The target was the bacterial high frequency lysogenization protein HflD homolog.

Target sequence: MNEQLHNRTMAFAGILQAIAQVQYLARHGESDTDELAASLHTILVTDPETPADVYQDKAGLHKGYQLVLNQLGDSSQKDVEITRYLVGILALERKLARSNSGLSMLAERINQVNRQLHHFAITDEQVIANLASIYSDIISNLGPKIQISGNPLCLQRPIVQQKIRALLLAAMRSAVLWRQLGGKRRHLVFARKAILDTAKKSLTL

Starting nanobody, numbered sequentially along the chain: QVQLQESGGGLVQAGGSLRLSCAASGNSGATNDVGWYRQAPGKEREFVAAIKLWEVKQYADSVKGRFTISRDNAKNTVYLQMNSLKPEDTAVYYCASGGREYWGQGTQVTVSS

Predicted complex (target, then binder):
């Protein structure tokens, strides 16, 4: 198995892992603290030695890998909403990659969050709020906003909105890595078998 | 305050290679957003390559495929690997912080035909 294909599939699973949590929050208003922390932490890994260093715990990618199998495989139950969020994230990532001002502002804001973490946990509400504001101020202005569907009673709650925005930023982080590793939208159409085989192997580990 | 120092310039024959270094000092994370620019005599300074947050890399069309930017965080240094050099690449090369507030003093690259 190509090491770059392995790492690329891991980054793709990272995108889907964050998106899965967005969908769950929007529908149910709840999040698993460990899964949330794992995805949000990827935002703060700015200087990985290897691609795997972005992801602390492979269990935090489990749902992402399952979605790789579901969305790219032969499943009759493909989730169109997950695909819509994915397409939106990939579109915003392309805009970010070409935005010098966007990348510079993002770097400054993430440095501020890193300093905040000297005293707070990544899942502390004020850290989540800061991450959410980074998404709103910088990312959502780059292009068409991603419309999040779900239960209005959940979506009206500020903490749910903040967790969703923070997770969309985490999805952006994995999307950047995916592109850096040679990920292309055409691979999701014309090279699915290799991605699926890789995801299956990663789930058995 | 960030201080930037370029090195690695010199004279090379066309088709050759050079690796430029941009060593940063001052602030932790000074290499999170570093760009390379160049200025040939009588021309405006032009963008060459940049490495940004999450190692996002950007290249001018004129150098894409020939130049590679990278970062060594342990040394707080950004590198520009320049392959397949052409006489047109002759210039003073500068590194700058992302906001272009801080500039190095430049290193001369001369490519002979």
């Amino acid at each position: 198995m190509n090491e770059q294909l392995h790492n690329r599939t891991m980054a793709f699973a990272g995108i889907l892992q964050a998106i899965a949590q967005v969908q769950y929050l929007a529908r149910h208003g709840e999040s698993d603290t460990d899964e949330l922390a794992a995805s949000l932490h990827t935002i703060l890994v700015t200087d990985p030695e290897t691609p795997a260093d972005v992801y602390q715990d492979k269990a935090g990618l489990h749902k992402g890998y399952q979605l790789v199998l579901n969305q790219l495989g032969d499943s009759s139950q493909k989730d169109v909403e997950i695909t819509r969020y994915l397409v939106g994230i990939l579109a915003l990532e392309r805009k970010l990659a070409r935005s010098n001002s966007g990348l510079s502002m993002l770097a400054e804001r993430i440095n501020q969050v890193n300093r905040q973490l000297h005293h707070f946990a990544i899942t502390d509400e004020q850290v989540i709020a800061n991450l959410a504001s980074i998404y709103s101020d910088i990312i959502s202005n780059l292009g068409p906003k991603i419309q999040i569907s779900g239960n209005p009673l959940c979506l009206q709650r500020p903490i749910v909105q903040q967790k969703i925005r923070a997770l969309l930023l985490a999805a952006m982080r994995s999307a950047v890595l995916w592109r850096q590793l040679g990920g292309k939208r055409r691979h999701l159409v014309f090279a699915r078998k290799a991605i699926l085989d890789t995801a299956k192997k990663s789930l058995t580990l | 305050q960030v201080q930037l120092q370029e090195s690695g310039g010199g004279l090379v024959q066309a088709g050759g290679s050079l690796r430029l270094s941009c060593a940063a000092s001052g602030n932790s994370g000074a290499t999170n957003d570093v760009g390379w620019y160049r200025q040939a005599p009588g021309k405006e300074r032009e963008f060459v390559a940049a490495i940004k947050l999450w190692e996002v890399k950007q290249y001018a069309d004129s150098v894409k495929g020939r130049f590679t930017i990278s970062r060594d965080n342990a040394k707080n240094t950004v590198y520009l690997q320049m392959n397949s050099l052409k006489p047109e690449d002759t210039a003073v090369y500068y590194c700058a912080s992302g906001g272009r507030e801080y500039w190095g003093q430049g290193t001369q690259v001369t490519v002979s035909s």

All structures here were modeled, so every effect on binding is a prediction rather than a measurement.

## Variant 1: positions 53 and 56

Changing leucine 53 to lysine and valine 56 to threonine, both in CDR2, gave a far poorer predicted binder than the starting design, the first baseline. Leu53 had rested against the target's Thr46, Leu106, Ala107 and Ile110, and Val56 against its Leu103. The variant could not be placed reliably. Both replacements brought polar groups to a largely nonpolar surface, a plausible penalty, although their effects could not be separated.

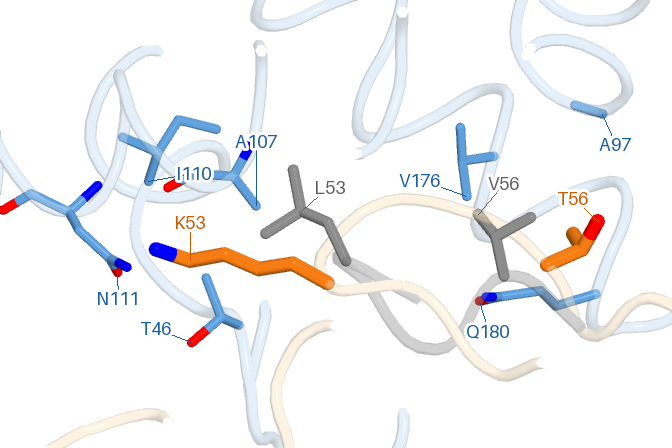
Leucine 53 to lysine and valine 56 to threonine, overlaid on the baseline pose near Thr46, Ala107 and Ile110, with old side chains gray, new ones orange and target residues blue. Dashes in these pictures mark polar contacts in a single prediction; the text goes by what most predictions agree on, which may be fewer bonds.

## Variant 2: position 54

Replacing tryptophan 54 with arginine made the nanobody much less likely to bind, by the model. This CDR2 tryptophan had nestled among the target's Ile43, Thr46, Leu106, Arg173 and Val176 and hydrogen-bonded to the Ile43 backbone. With arginine, no dependable binding geometry emerged. A flexible, charged side chain was probably a poor substitute for a broad aromatic ring, especially beside the target's positive Arg173.

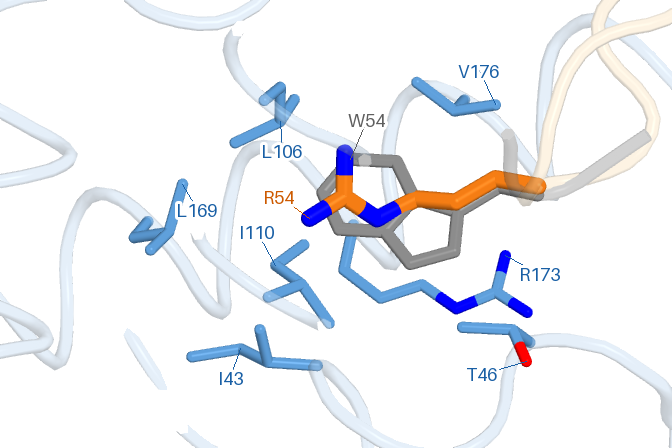
Tryptophan 54 to arginine, overlaid on the baseline pose among the target's Ile43, Leu106, Arg173 and Val176.

## Variant 3: positions 32 and 52

The combination of asparagine 32 to phenylalanine in CDR1 and lysine 52 to arginine in CDR2 scored above the baseline. Lys52 had lain against the target's Asn100 and Leu103; arginine kept the Leu103 contact and hydrogen-bonded to Asn100. Asn32 had only grazed the target, and Phe32 made no lasting contact, but the neighboring Thr31 gained a backbone hydrogen bond to target Asn111. Either replacement might have helped, and both entered the baseline.

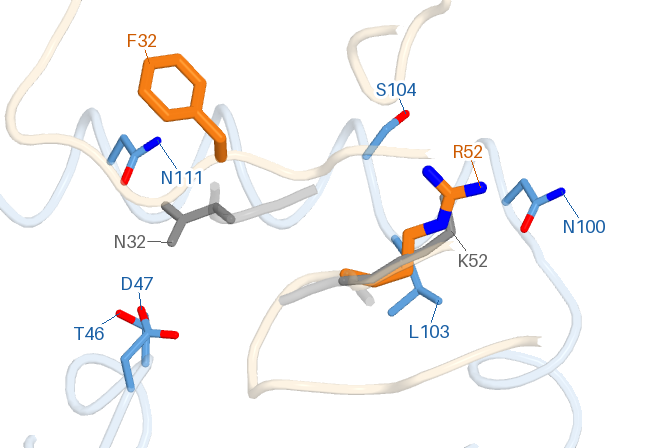
Asparagine 32 to phenylalanine and lysine 52 to arginine, with the target's Asn100, Leu103 and Asn111.

## Variant 4: positions 31 and 54

With threonine 31 changed to asparagine and tryptophan 54 to glutamate, the design scored far below the baseline. Thr31, in CDR1, had hydrogen-bonded to the target's Thr46 and Asn111, while Trp54 had occupied its mostly hydrophobic pocket. The model found no convincing placement for the variant. Together with variant 2, this suggested that the pocket suited neither sign of charge, though Asn31 may also have contributed.

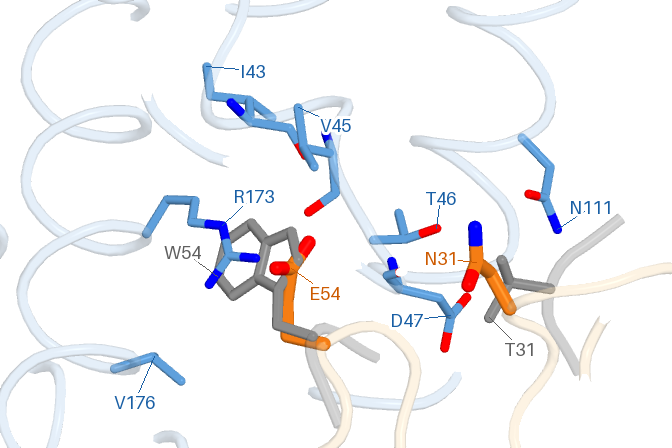
Threonine 31 to asparagine and tryptophan 54 to glutamate, overlaid on the baseline pose near the target's Ile43, Thr46 and Asn111.

## Variant 5: position 33

A single CDR1 replacement, aspartate 33 to glycine, was greatly inferior by the score. Asp33 had only brushed the target's Leu103, Ser104 and Ala107, yet without it the nanobody's position became uncertain. Such light contacts did not explain the loss. Glycine may have loosened the loop.

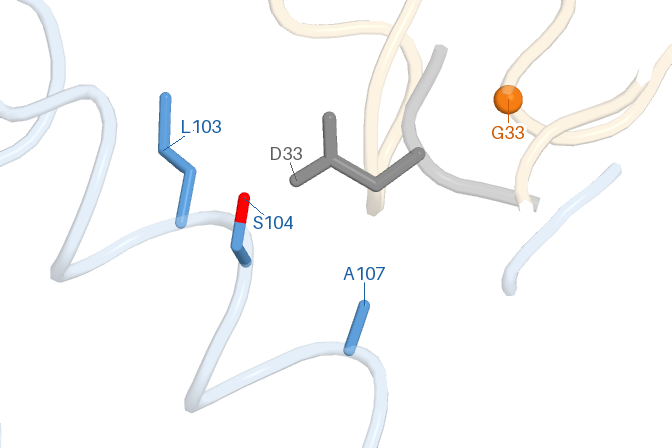
Aspartate 33 to glycine, beside the target's Leu103, Ser104 and Ala107.

## Variant 6: positions 52 and 55

Changing arginine 52 to isoleucine and glutamate 55 to phenylalanine, both in CDR2, produced a much poorer predicted binder. Arg52 had hydrogen-bonded to target Asn100, which an isoleucine side chain cannot do. Glu55 had sat close to the like charge of target Asp47. Phenylalanine removed that mismatch but offered the acidic loop no polar partner. No reliable complex resulted, and either replacement could have been responsible.

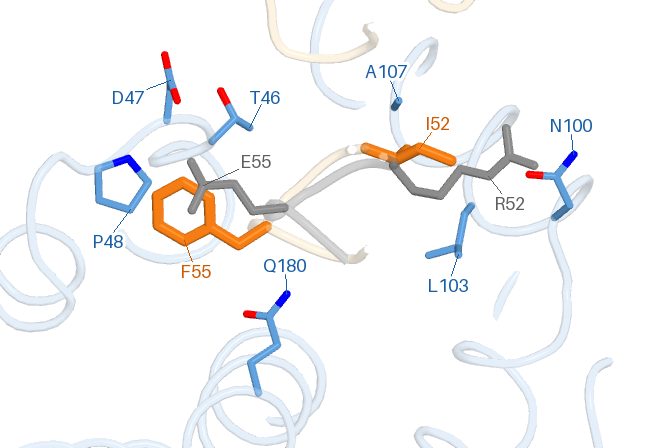
Arginine 52 to isoleucine and glutamate 55 to phenylalanine, with the target's Asp47, Asn100 and Leu103.

## Variant 7: positions 55 and 99

Glutamate 55 to arginine, paired with glycine 99 to leucine in CDR3, made binding more likely, by the model. Where glutamate had faced a like charge, Arg55 formed salt bridges with the target's Asp47 and Glu49 and hydrogen-bonded to its Pro48 backbone. Leu99 reached the target's Ser104 and Glu108, whereas glycine had made no stable contact. The binder's Trp54 gained a main-chain hydrogen bond with target Thr46, while its Thr31 and Gln58 lost hydrogen bonds. Charge complementarity was an attractive explanation, though the pairing left it unproven. Both replacements were carried forward.

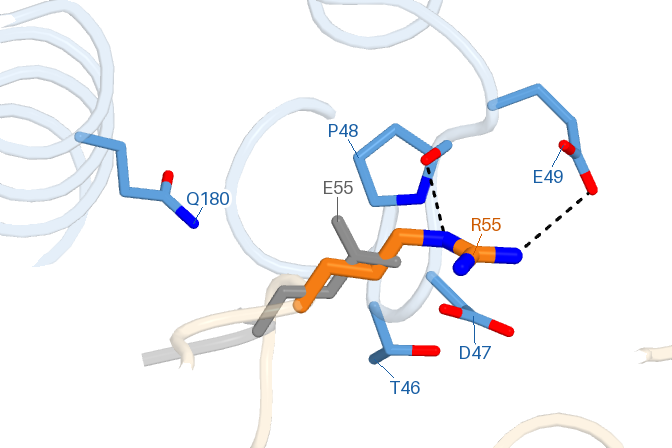
Glutamate 55 to arginine, beside the target's Asp47, Pro48 and Glu49.

## Variant 8: positions 54 and 55

The variant carrying tryptophan 54 to leucine and arginine 55 to histidine scored far below the new baseline. It had no trustworthy docked arrangement. Leucine was hydrophobic, but it lacked tryptophan's size and the ring nitrogen needed to hydrogen-bond to target Ile43. Histidine, shorter than arginine and mostly neutral, was unlikely to preserve the salt bridges to the target's Asp47 and Glu49. Both losses may have mattered.

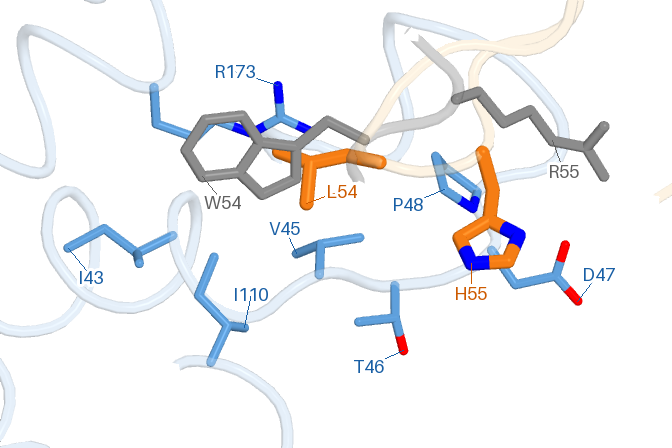
Tryptophan 54 to leucine and arginine 55 to histidine, with the target's Ile43, Asp47 and Arg173.

## Variant 9: positions 31 and 33

Two CDR1 replacements, threonine 31 to phenylalanine and aspartate 33 to serine, left the design far inferior by the score. Neither residue at position 31 engaged the target consistently. Asp33 had hydrogen-bonded to target Ser104 in this baseline, whereas the shorter serine scarcely reached it. The binder's Trp54, Val56 and Leu99 also lost some packing. As in variant 5, the aspartate appeared useful, although a bulky Phe31 might itself have disturbed the loop.

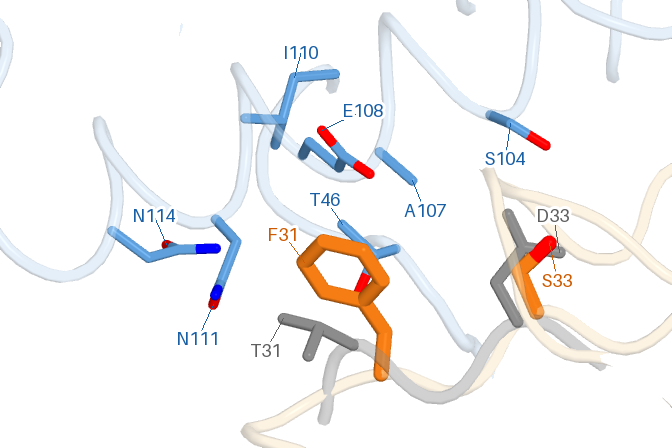
Threonine 31 to phenylalanine and aspartate 33 to serine, near the target's Thr46, Ser104 and Asn111.

## Variant 10: position 55

Changing only arginine 55 to glutamine yielded a poorer predicted binder. Glutamine still touched target Asp47 and kept the hydrogen bonds to Pro48 and Gln180, but it could not form the salt bridges to Asp47 and Glu49. The adjacent Trp54 also lost its main-chain bond with target Thr46. Because the replacement was made alone, it supported the inference that positive charge helped beside this acidic loop.

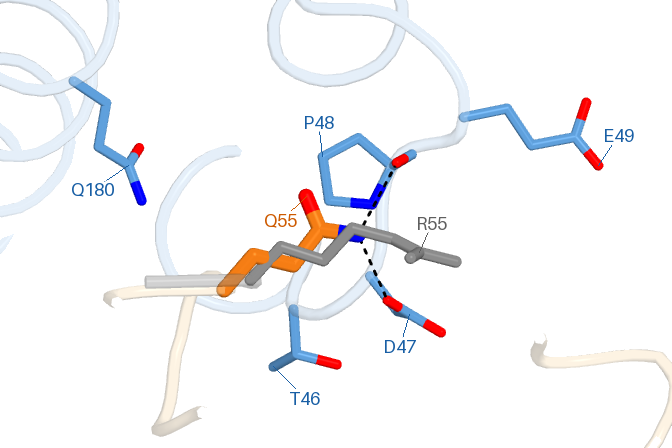
Arginine 55 to glutamine, with the target's Asp47, Pro48, Glu49 and Gln180.

## Variant 11: positions 30 and 52

With alanine 30 to aspartate in CDR1 and arginine 52 to glycine, the nanobody was far less likely to bind, by the model. Arg52 had lain along target Leu103 and hydrogen-bonded to Ser104, while Ala30 had no persistent contact. The variant docked differently, with Gly52 just skimming target Gln180 and Asp30 lightly touching Asn100 and Ser104. The long side chain at 52 may have helped orient the binder, but the added charge at 30 could also have moved it.

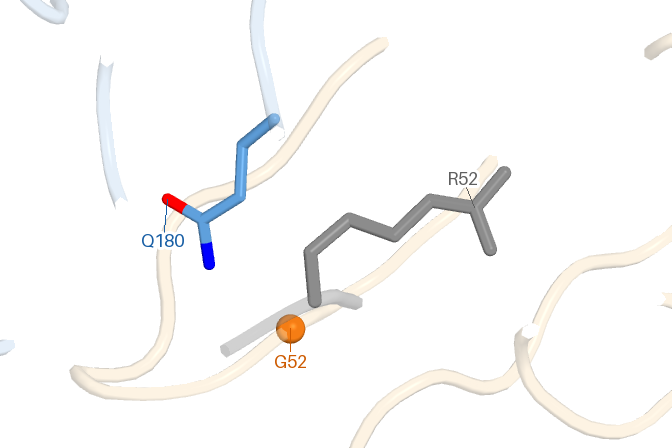
Arginine 52 to glycine near target Gln180, with the previous binder overlaid on the new pose.

## Variant 12: position 99

Replacing leucine 99 with alanine was superior by the score. Alanine gave up leucine's contacts with the target's Ser104 and Glu108, and the nanobody shifted. Its Ile51 now met target Asp47, Arg52 hydrogen-bonded to the Ala97 backbone, and Trp54 reached Leu169. In exchange, Asp33 left target Ser104 and Arg52 left Leu103. Removing bulk from a polar surface may have let CDR2 seat better. Ala99 was kept in the baseline.

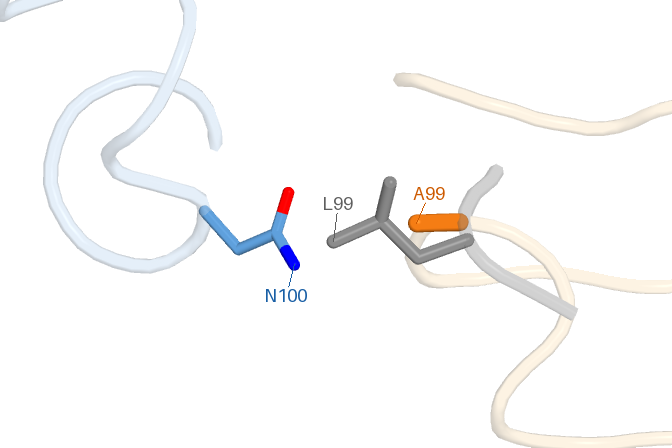
Leucine 99 to alanine near target Asn100, with the previous binder overlaid on the new pose.

## Variant 13: positions 53 and 57

Leucine 53 to phenylalanine, together with lysine 57 to proline in CDR2, scored below the baseline. Phe53 kept leucine's contacts with the target's Thr46, Leu106 and Ala107 and added Ile110. Lys57 had formed a salt bridge with target Glu49 and a main-chain hydrogen bond with Pro48. Proline, which has neither a charge nor a backbone NH, merely touched Glu49, and Arg52 lost its bond to target Ala97. These polar losses probably outweighed any benefit from the larger ring, which was not tested alone.

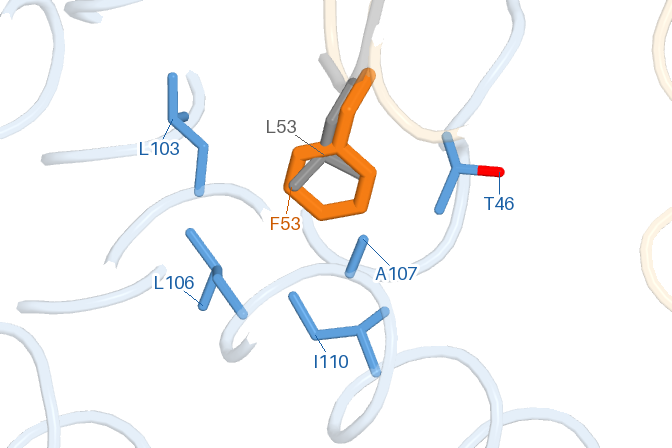
Leucine 53 to phenylalanine, among the target's Thr46, Leu106, Ala107 and Ile110.

## Variant 14: positions 28 and 57

Changing serine 28 to aspartate in CDR1 and lysine 57 to histidine gave a much poorer predicted binder. Ser28 had hydrogen-bonded to target Glu108, and Lys57 had paired with Glu49; neither new residue stayed in contact. The binder's Phe32 gained packing against the target's Thr46 and Asn111, but Arg52 and Asn73 lost hydrogen bonds. Adding negative charge near one glutamate while removing positive charge near another plausibly weakened the modeled complex.

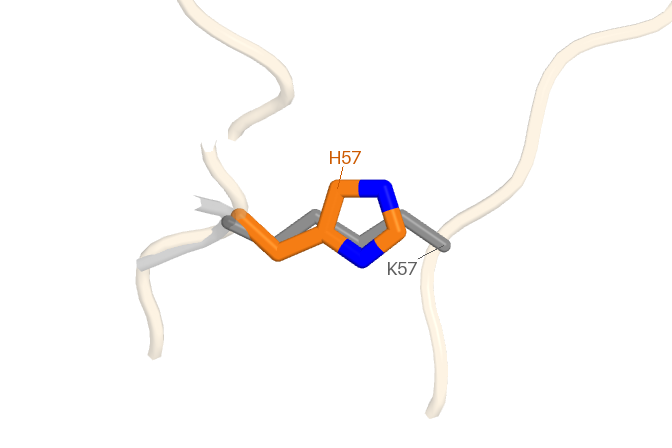
Lysine 57 to histidine, with the previous binder overlaid on the new pose and no target residue near enough to be drawn.

## Variant 15: positions 54 and 57

Tryptophan 54 to glutamine, combined with lysine 57 to arginine, was far inferior by the score. Trp54 had filled a pocket that now included the target's Ile110, Leu169 and Met172, and Lys57 had bridged to Glu49. The model could not position the variant with any certainty. Since arginine preserved the charge at 57, loss of the aromatic ring was the likelier cause.

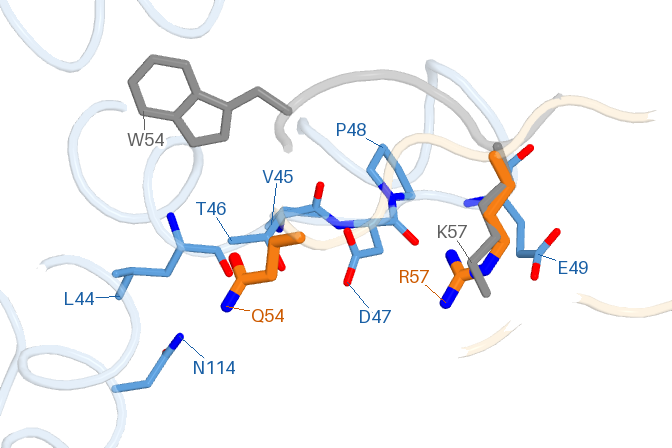
Tryptophan 54 to glutamine and lysine 57 to arginine, overlaid on the baseline pose near the target's Thr46, Asp47 and Glu49.

## The resulting design

Variant 12 was the best overall, scoring far above the starting design with a confidently modeled interface. It carried asparagine 32 to phenylalanine, lysine 52 to arginine, glutamate 55 to arginine and glycine 99 to alanine.

Final sequence: QVQLQESGGGLVQAGGSLRLSCAASGNSGATFDVGWYRQAPGKEREFVAAIRLWRVKQYADSVKGRFTISRDNAKNTVYLQMNSLKPEDTAVYYCASGAREYWGQGTQVTVSS

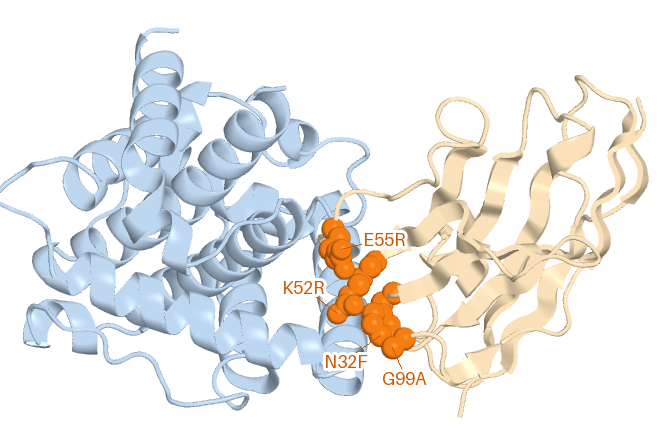
The final complex, with the target pale blue, the binder pale orange and side chains that differ from the start as orange spheres.

The predictions favored an interface carried by CDR2. Its center was Trp54, set in the target pocket formed by Ile43, Leu106, Ile110, Leu169, Met172, Arg173 and Val176; every variant without it fared far worse. Beside it, the nonpolar Leu53 covered the target's Leu106 and Ala107.

Near the target's acidic loop, the model preferred positive side chains. Lys57 paired with Glu49, and framework Arg71 with Asp47. Arginine outscored glutamine at 55, although in the final pose it rested against target Gln180 without its earlier salt bridges. At the margins, the favored design had a long, polar Arg52 reaching target Ala97, Ser28 bonding to Glu108, and Phe32 against Asn100, Leu103 and Ser104. It also retained Asp33, whose value the final contacts did not explain.

The predictions argued against replacing Trp54, trimming Asp33 or putting leucine's bulk at 99. Less certainly, because the replacements came in pairs, they disfavored charge at 53, a short side chain at 52, an acid at 28 and loss of the positive charge at 57.